The surface covered by this binder is a continuous, mostly greasy face of a helix-turn-helix transcriptional regulator from Treponema, a family best known for binding DNA. The sequence used may be only one domain of the protein. The binder is a small helical protein, and its second helix lies along the middle of the site. No binding was ever measured: the structures, and every effect described here, are the output of a structure prediction model.

Target sequence: MNLNELKDIYTSNLKTLRSQKGLSQNQVSEKANITEKIYIDIETGRKWGSFETLINISNALEIEPYELLLPQDQNVNYDSKRTKQLIKHLRSNFCAVVDTMEMFLEDK

Starting binder sequence: MTPEEEVRAGIEVIRGMTDEELNSAERIVGVNLFLAQFIPDEKASRENRAALRRLRRAIEERRRELRQ

The predicted pose of the binder on its target:
Amino acid sequence: MNLNELKDIYTSNLKTLRSQKGLSQNQVSEKANITEKIYIDIETGRKWGSFETLINISNALEIEPYELLLPQDQNVNYDSKRTKQLIKHLRSNFCAVVDTMEMFLEDK
Amino acid sequence: MTPEEEVRAGIEVIRGMTDEELNSAERIVGVNLFLAQFIPDEKASRENRAALRRLRRAIEERRRELRQ
């Protein structure tokens, strides 16, 4: 896996989770306290955005930040009790890893 | 919980998993292994990667159990 592949996971999850929540791009941007232009740039993969923006978007979608970085495909289902328990035990590590990646998520 | 306690709890969860759950666990651990490379503190990076490899081994062991 490389950073471009992770970006594709992130943008795909943004689209899917936003659609599942019934929210427009404008509604997510308002809830995340960013402009719609910035949100669209992030969702289309033109920008990564900051780590703070990733957290604010996850709050706007009412999901955990790590859910934005989990691969989705036909062979996975993250809804099982045991899978959720494993995620909980890795949550602090997952969030710490995301925190340290702010330089990769930076749009400078 | 301490990092060691979290890893042991994760291993215990993996030991009860079905084949489908193991597919999900493999992806979760794989993403975390990829991301742990980029932790700036080299000691923290090594410790996180070591813990994640222990979880990957538990996944492999559980898959072997299910094949028997």

In the starting model, the first helix of the binder and the loop after it faced target residues Arg82, Gln85, Leu86 and His89. At the start of the second helix, binder Glu21 formed a salt bridge with target Arg82 and a hydrogen bond with target Ser80. Further along, binder Arg27 paired with target Asp73, and Ile28 sat among target Leu70, Tyr78 and Ile87. The far end of that helix, with Leu35 and Phe38, lay against target Val97, Met101 and Phe104. Each step below was compared with the best design up to that point, called the template.

The first step changed the third helix. Binding strength for the p.Leu55Asp variant seemed lower than for the template, by the model's estimate, and the template was kept. Leu55 had rested against target Leu90, and Asp55 hardly met it. A charged side chain was probably a poor partner for that greasy leucine. Binder Leu52 moved onto Leu90 and binder Asn32 gained a hydrogen bond to target Asn93, but the prediction still fell.

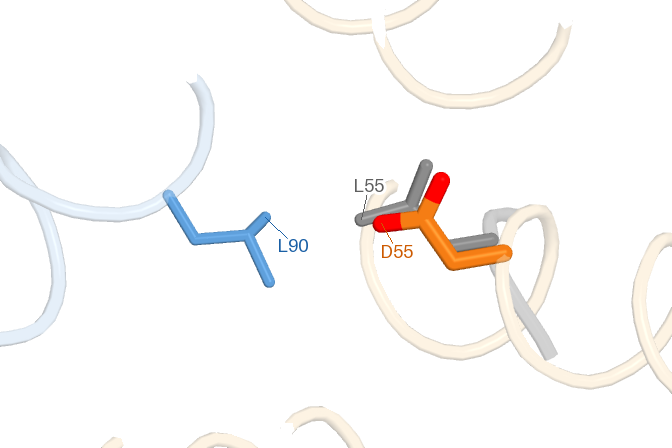
Close-up of p.Leu55Asp beside target Leu90, with the old side chain in gray, the new one in orange and the target in blue. Dashes in these pictures mark polar contacts in a single prediction; the text counts only contacts that most of the models share.

The next step touched both of the first two helices. Given p.Gly10Phe and p.Glu21Asn, the model expected binding that was greatly diminished, so the template was unchanged. Gly10 had only grazed target Leu86 and His89, whereas Glu21 held Arg82 and Ser80. The variant was no longer placed reliably, so its new contacts could not be read. Asn21 had no charge to offer Arg82, which may have contributed, but the step did not separate the two mutations.

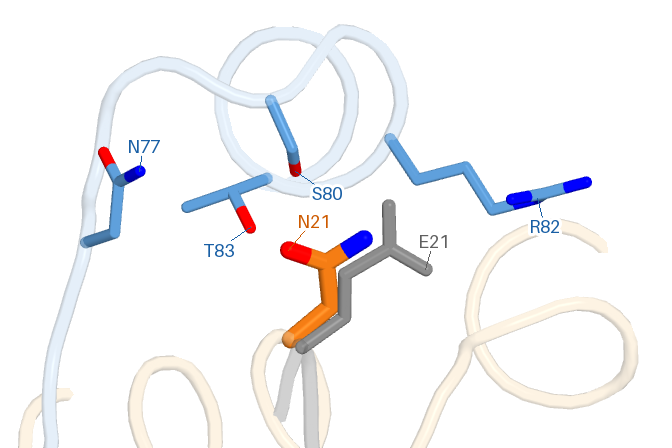
Close-up of p.Glu21Asn, with the variant laid onto the earlier design's pose, near target Asn77, Ser80, Arg82 and Thr83.

Introducing p.Gly10Ser, p.Arg27Lys and p.Asn32Phe together was predicted to raise binding to the target, and all three were carried into the new template. Asn32 had touched target Phe94; Phe32 lay instead against Tyr66, Leu90 and Arg91. Lys27 gave up the salt bridge with Asp73 and the contact with Val76, and met Pro71. Ser10 still only skimmed its neighbors. Binder Glu6 also gained a hydrogen bond to target Ser92. The large aromatic ring at 32 was a plausible source of the gain, though the mutations were not tested apart.

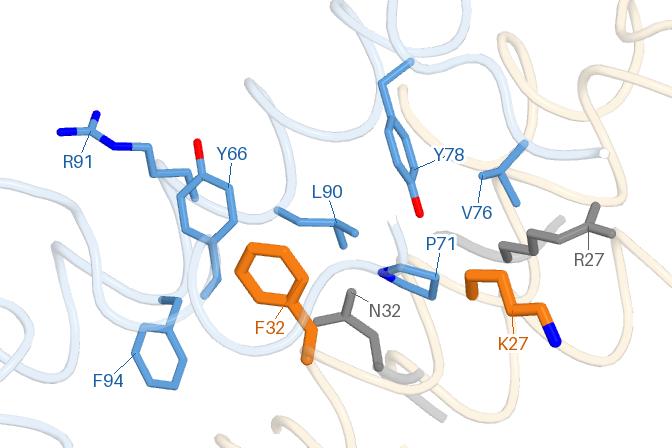
Close-up of p.Arg27Lys and p.Asn32Phe, with target Tyr66, Pro71, Val76, Tyr78, Leu90, Arg91 and Phe94.

Binding strength for the p.Glu21Lys and p.Ser24Ile variant seemed far lower than for the template in the prediction, and neither mutation was kept. Glu21 had its salt bridge with target Arg82, and the Ser24 side chain had a hydrogen bond to the backbone of target Asn77 as well as contact with Tyr78. The model gave no dependable placement afterwards. Lys21 would have set a positive charge near Arg82, a likely source of repulsion, although p.Ser24Ile could have added to the loss.

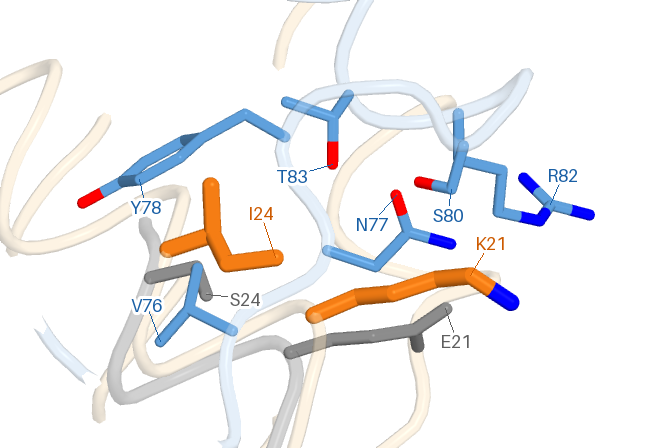
Close-up of p.Glu21Lys and p.Ser24Ile, with target Val76, Asn77, Tyr78, Ser80, Arg82 and Thr83.

Given p.Phe32Ile, p.Phe34Val and p.Leu35Ile, the model expected binding that was diminished, and the template stood. Ile32 kept target Leu90 and reached Phe94, but left Tyr66 and Arg91. Val34 moved from Leu6 and Leu69 to Met1 and Asn2. Ile35 exchanged Phe51, Tyr66, Leu69 and Phe94 for Leu6, Val97 and Met101. Losing two aromatic rings may have left the greasy surface less well covered, but the share of each mutation was unknown.

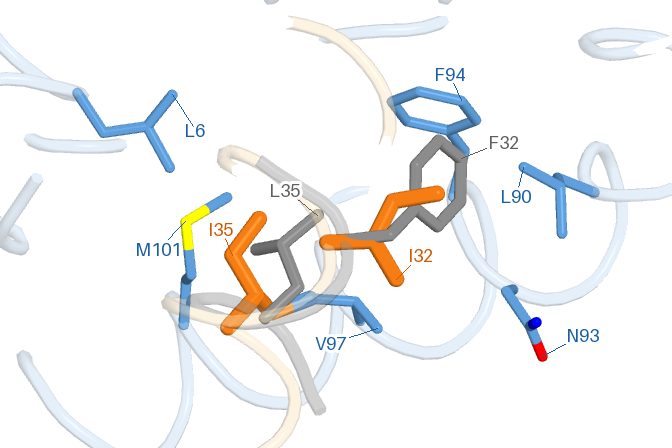
Close-up of p.Leu35Ile and p.Phe32Ile, with the old binder laid onto the new pose, near target Leu6, Leu90, Asn93, Phe94, Val97 and Met101.

Introducing p.Glu21Leu, this time alone, was predicted to lower binding to the target by a wide margin, and Glu21 was retained. It had been bonded to target Ser80 and Arg82 through its charged, polar end. With leucine there, the model could not settle the binder on the site. Leucine could neither pair with the arginine's charge nor form a side-chain hydrogen bond, which probably explained the fall.

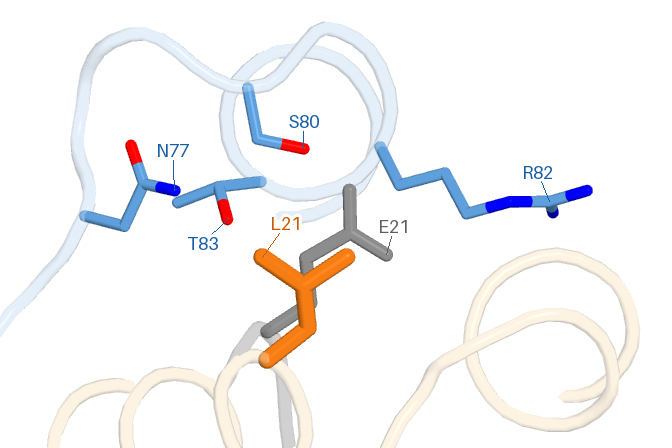
Close-up of p.Glu21Leu, with target Asn77, Ser80, Arg82 and Thr83.

Binding strength for the p.Phe34Met variant seemed level with the template, as modelled, and the mutation was not adopted. Phe34 had lain against target Leu6 and Leu69. Met34 kept Leu6, left Leu69 and met Met1, Asn2 and Leu3. Both side chains are large and greasy, so one could plausibly stand in for the other.

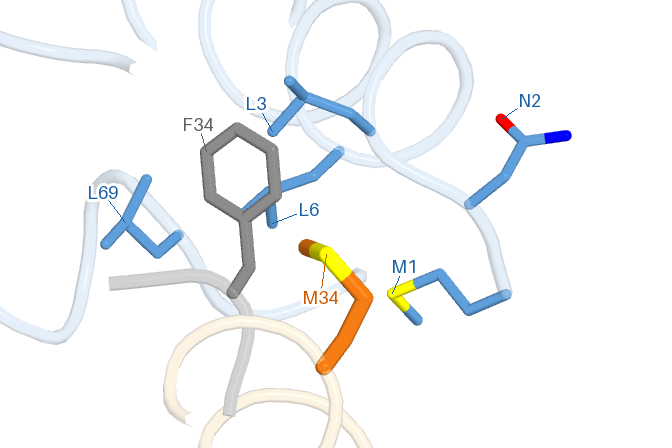
Close-up of p.Phe34Met, with target Met1, Asn2, Leu3, Leu6 and Leu69.

Given p.Glu21Arg, again a single mutation, the model expected binding that was greatly diminished, and the template remained. The salt bridge between binder Glu21 and target Arg82 could not form with arginine on both sides, and the hydrogen bond to Ser80 was no longer seen in any trustworthy placement. Repulsion between like charges was the likeliest reason.

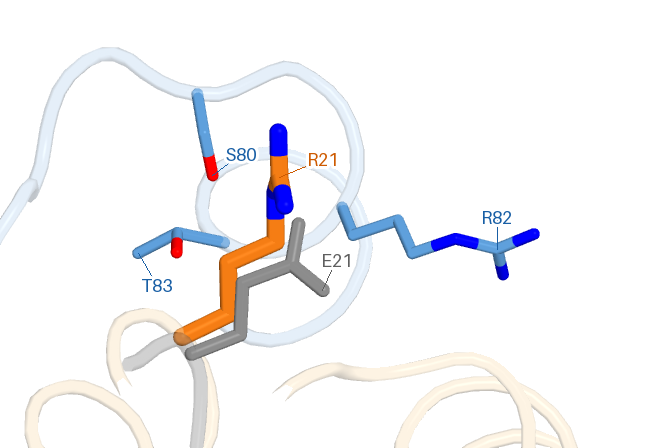
Close-up of p.Glu21Arg, with target Ser80, Arg82 and Thr83.

Introducing p.Leu35Glu and p.Phe38Leu was predicted to lower binding to the target, and both were set aside. Leu35 had touched target Phe51, Tyr66, Leu69 and Phe94; Glu35 kept only Leu69. Leu38 moved from Phe51 to Leu3. Binder Lys27 gained a salt bridge with target Asp73, yet the prediction still dropped. A negative charge among greasy side chains was a likely cause, though this step alone could not clear p.Phe38Leu.

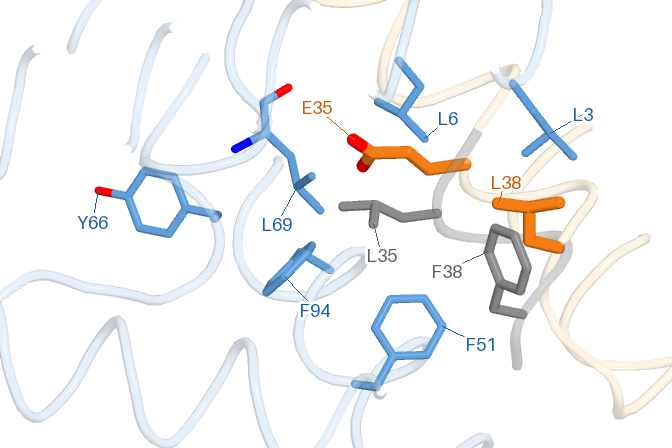
Close-up of p.Leu35Glu and p.Phe38Leu, with target Leu3, Leu6, Phe51, Tyr66, Leu69 and Phe94.

Binding strength for the p.Ser24Ala and p.Val31Ser variant seemed higher than for the template, according to the model, and both mutations were carried forward. Ala24 lost the hydrogen bond to the backbone of target Asn77 but still met Tyr78. Ser31 stayed beside Tyr66 and Leu69, left Leu70, and its side chain gained a hydrogen bond to the backbone of Tyr66. That new polar contact may have helped, but the two mutations were not separated.

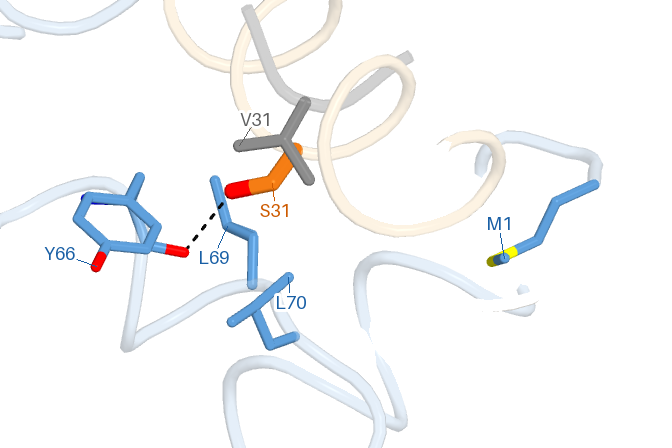
Close-up of p.Val31Ser, with target Met1, Tyr66, Leu69 and Leu70.

Given p.Ser31Lys and p.Leu35Met, the model expected binding that was greatly diminished, and the template did not change. Ser31 had its hydrogen bond to the Tyr66 backbone, while Leu35 now touched target Leu54, Pro65, Tyr66, Leu69 and Phe94. Neither set of contacts could be traced in the variant, whose position was uncertain. Lysine is much longer than serine and carries a charge, so it may have fitted badly, but p.Leu35Met could not be ruled out.

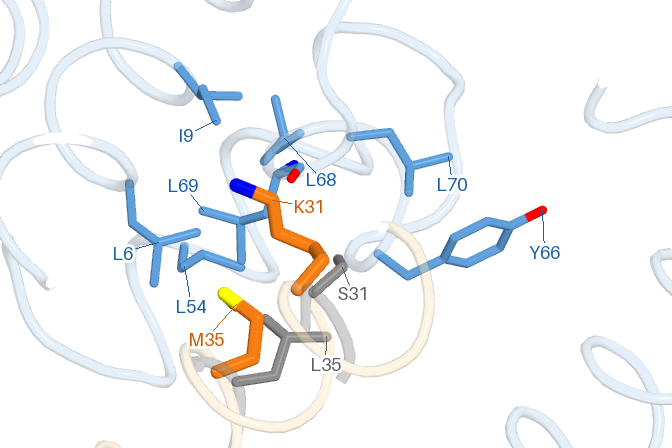
Close-up of p.Leu35Met and p.Ser31Lys, with the variant laid onto the earlier design's pose, near target Leu6, Ile9, Leu54, Tyr66, Leu68, Leu69 and Leu70.

Introducing p.Glu6Tyr and p.Phe34Tyr was predicted to leave binding to the target about the same, and the template was kept. Tyr6 lost the hydrogen bonds that Glu6 had made to target His89 and Ser92, but stayed against Asn93. Tyr34 held on to Leu3, Leu6 and Leu69 and left Trp48. Tyrosine preserved the aromatic ring at 34, which may be why those contacts survived.

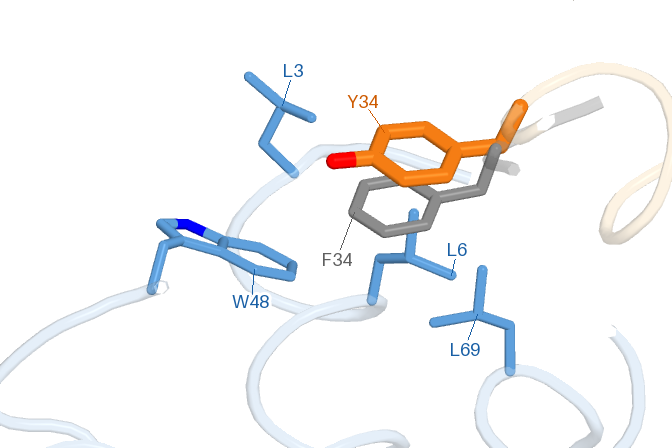
Close-up of p.Phe34Tyr, with target Leu3, Leu6, Trp48 and Leu69.

Binding strength for the p.Ile28Met and p.Phe34Ile variant seemed lower than for the template in the prediction, and neither mutation was adopted. Met28 kept target Tyr78 and Ile87 and added Leu70, Leu86 and Leu90. Ile34 left Trp48 and Leu69 for Met1 and Asn2, while keeping Leu3 and Leu6. The wider reach of Met28 did not bring a better prediction. Isoleucine's smaller, non-aromatic side chain may have filled the site at 34 less well, but the mutations came as a pair.

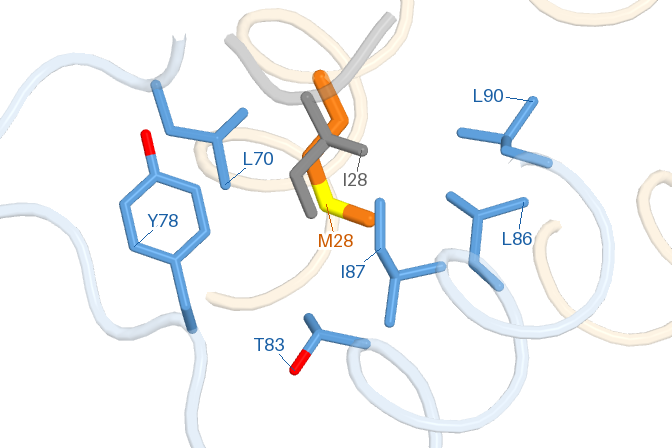
Close-up of p.Ile28Met, with target Leu70, Tyr78, Thr83, Leu86, Ile87 and Leu90.

Given p.Glu21Thr, p.Phe32Asn and p.Gln37Met, the model expected binding that was greatly diminished, so the template held. Glu21 had its usual bonds to target Ser80 and Arg82, Phe32 lay against Tyr66, Leu90, Arg91 and Phe94, and Gln37 had no lasting contact. The variant's placement could not be trusted. Threonine has no charge to pair with Arg82, which fitted the earlier results at 21, but the loss of the Phe32 ring may also have counted.

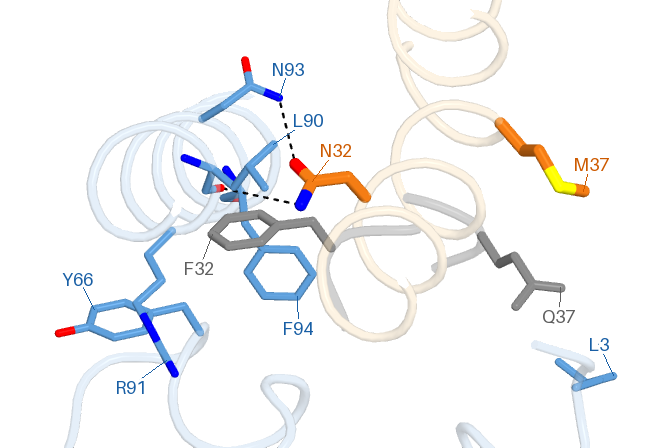
Close-up of p.Phe32Asn and p.Gln37Met, with target Leu3, Tyr66, Leu90, Arg91, Asn93 and Phe94.

Introducing p.Ser10Tyr, p.Met17Gln and p.Phe32Arg was predicted to lower binding to the target severely, and none was kept. Ser10 had sat at the edge of Leu86 and His89, and Met17 had covered target Arg82 and Leu86. Phe32 again had the broadest contacts of the three. No reliable arrangement came out of the model. Arg32 would have brought a positive charge close to target Arg91, a possible reason, though any of the three could have done harm.

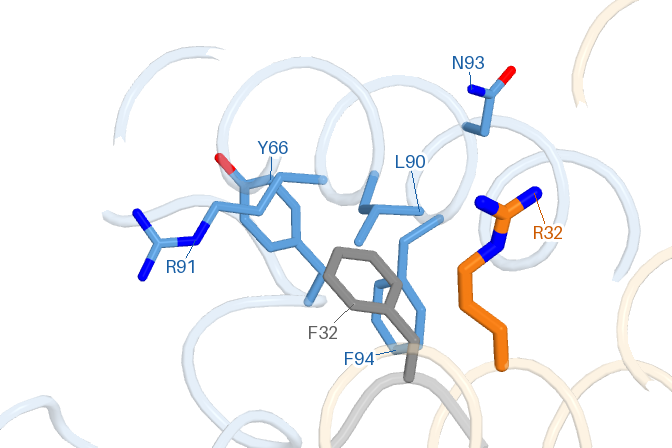
Close-up of p.Phe32Arg, with target Tyr66, Leu90, Arg91, Asn93 and Phe94.

Binding strength for the p.Ala25Leu and p.Ile39Val variant seemed far lower than for the template, as computed, and the template was left alone. Ala25 had just reached target Leu86, while Ile39 lay against Phe51 and Val97. The binder was not placed dependably afterwards. Valine is only slightly smaller than isoleucine, so crowding by the bulkier Leu25 was perhaps the likelier problem, but this was not tested separately.

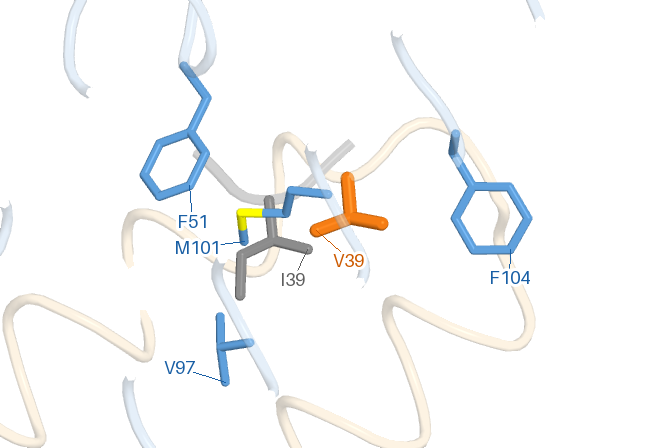
Close-up of p.Ile39Val, with target Phe51, Val97, Met101 and Phe104.

Given p.Val7Ala and p.Gly16Lys, the model expected binding that was essentially unaltered, and neither mutation entered the template. Val7 had only brushed target Asn93, and Ala7 had no lasting contact. Lys16 kept the hydrogen bond from its own backbone to target Arg82, and its side chain lay against that arginine. Binder Glu6 lost its hydrogen bonds to His89 and Ser92. Preservation of the backbone bond may have helped position 16 tolerate the change.

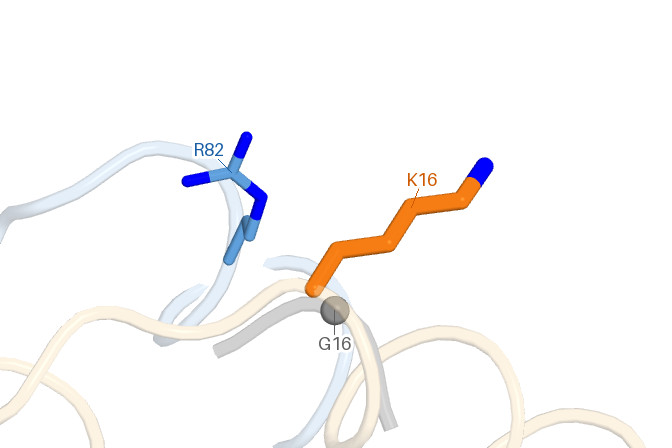
Close-up of p.Gly16Lys, with target Arg82.

Introducing p.Phe38Leu, now on its own, was predicted to raise binding to the target, and Leu38 joined the template. Both the old and new side chains lay against target Phe51, and binder Ile14 gained contact with Leu86. These contacts did little to explain the gain. Leucine is smaller but still greasy, so it may simply have fitted more easily.

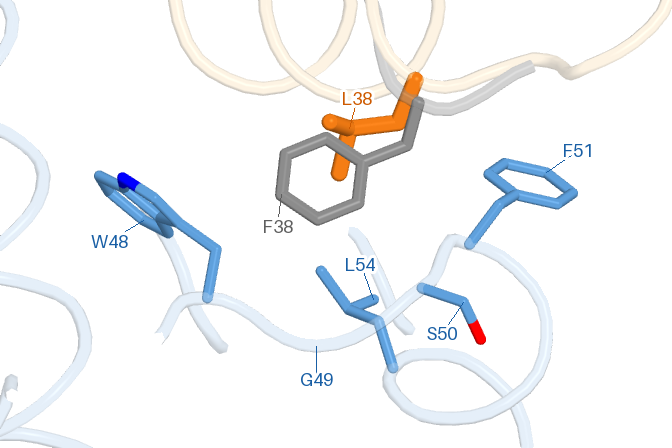
Close-up of p.Phe38Leu, with target Trp48, Gly49, Ser50, Phe51 and Leu54.

Binding strength for the p.Ser10Pro and p.Lys27Arg variant seemed lower than for the template in the model, and the template was retained. Arg27 kept Lys27's contacts with target Pro71, Val76 and Tyr78 and added a salt bridge with Asp73. Pro10 met His89, while Glu6 lost its hydrogen bonds to His89 and Ser92. Proline often disturbs a helix, which may have outweighed the added salt bridge, but the pair was not split.

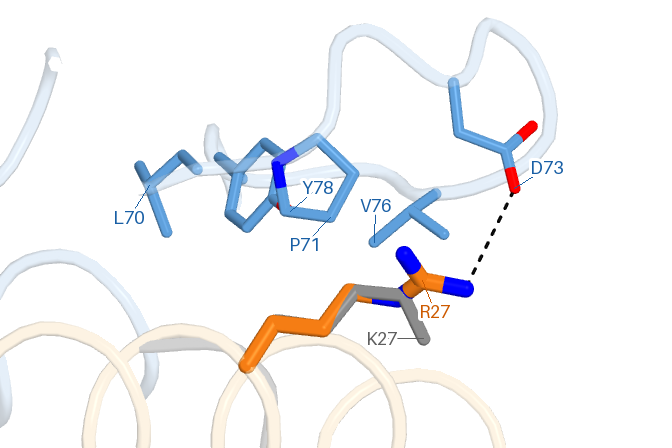
Close-up of p.Lys27Arg, with target Leu70, Pro71, Asp73, Val76 and Tyr78.

The best design overall was therefore the template after p.Phe38Leu, which also carried p.Gly10Ser, p.Ser24Ala, p.Arg27Lys, p.Val31Ser and p.Asn32Phe. Its predicted binding was far stronger than that of the starting design, and the model placed it with confidence.

Final binder sequence: MTPEEEVRASIEVIRGMTDEELNAAEKIVGSFLFLAQLIPDEKASRENRAALRRLRRAIEERRRELRQ

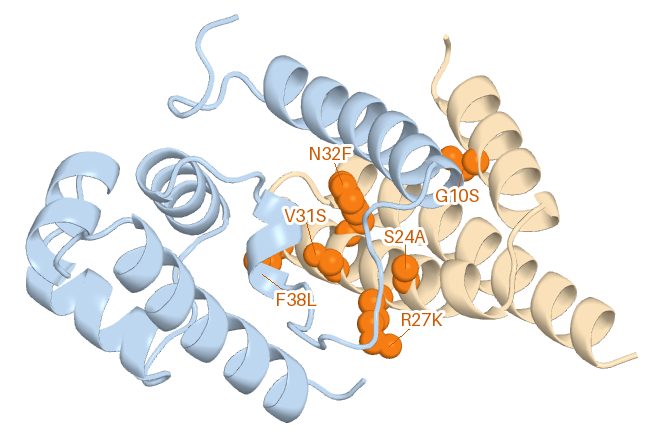
The whole final complex, with the target in pale blue, the binder in pale orange and the side chains that differ from the start as orange spheres.

For this target, the predictions most clearly favored a negative charge at binder position 21, facing target Arg82 and Ser80. Leucine and arginine each failed there alone, and every other replacement tried came with a large predicted loss, though in company. Along the rest of the second helix, the site favored greasy side chains. Position 32 appeared to suit phenylalanine, against target Tyr66, Leu90, Arg91 and Phe94, although every test there was combined with others. Position 34 accepted methionine alone and tyrosine in a pair, while the variants with valine or isoleucine did worse. Leucine remained the best choice seen at 35, where a charge looked unwise, and leucine was preferred to phenylalanine at 38, against Phe51. At 31, a small serine able to bond to the Tyr66 backbone looked better than a long, charged lysine. A greasy residue at 55 was favored to meet Leu90.

The edges were more forgiving. Changes at 6, 7 and 16 cost little in the pairs tested, and losing the Glu6 hydrogen bonds did not by itself signal a weaker prediction. Nor did extra contacts guarantee a gain: neither the salt bridge to Asp73 nor the wider reach of Met28 rescued its variant. The predictions advised against removing the charge at 21, putting charges into the greasy middle of the site, and adding bulk at 10 or 25, with the last point resting only on combined mutations.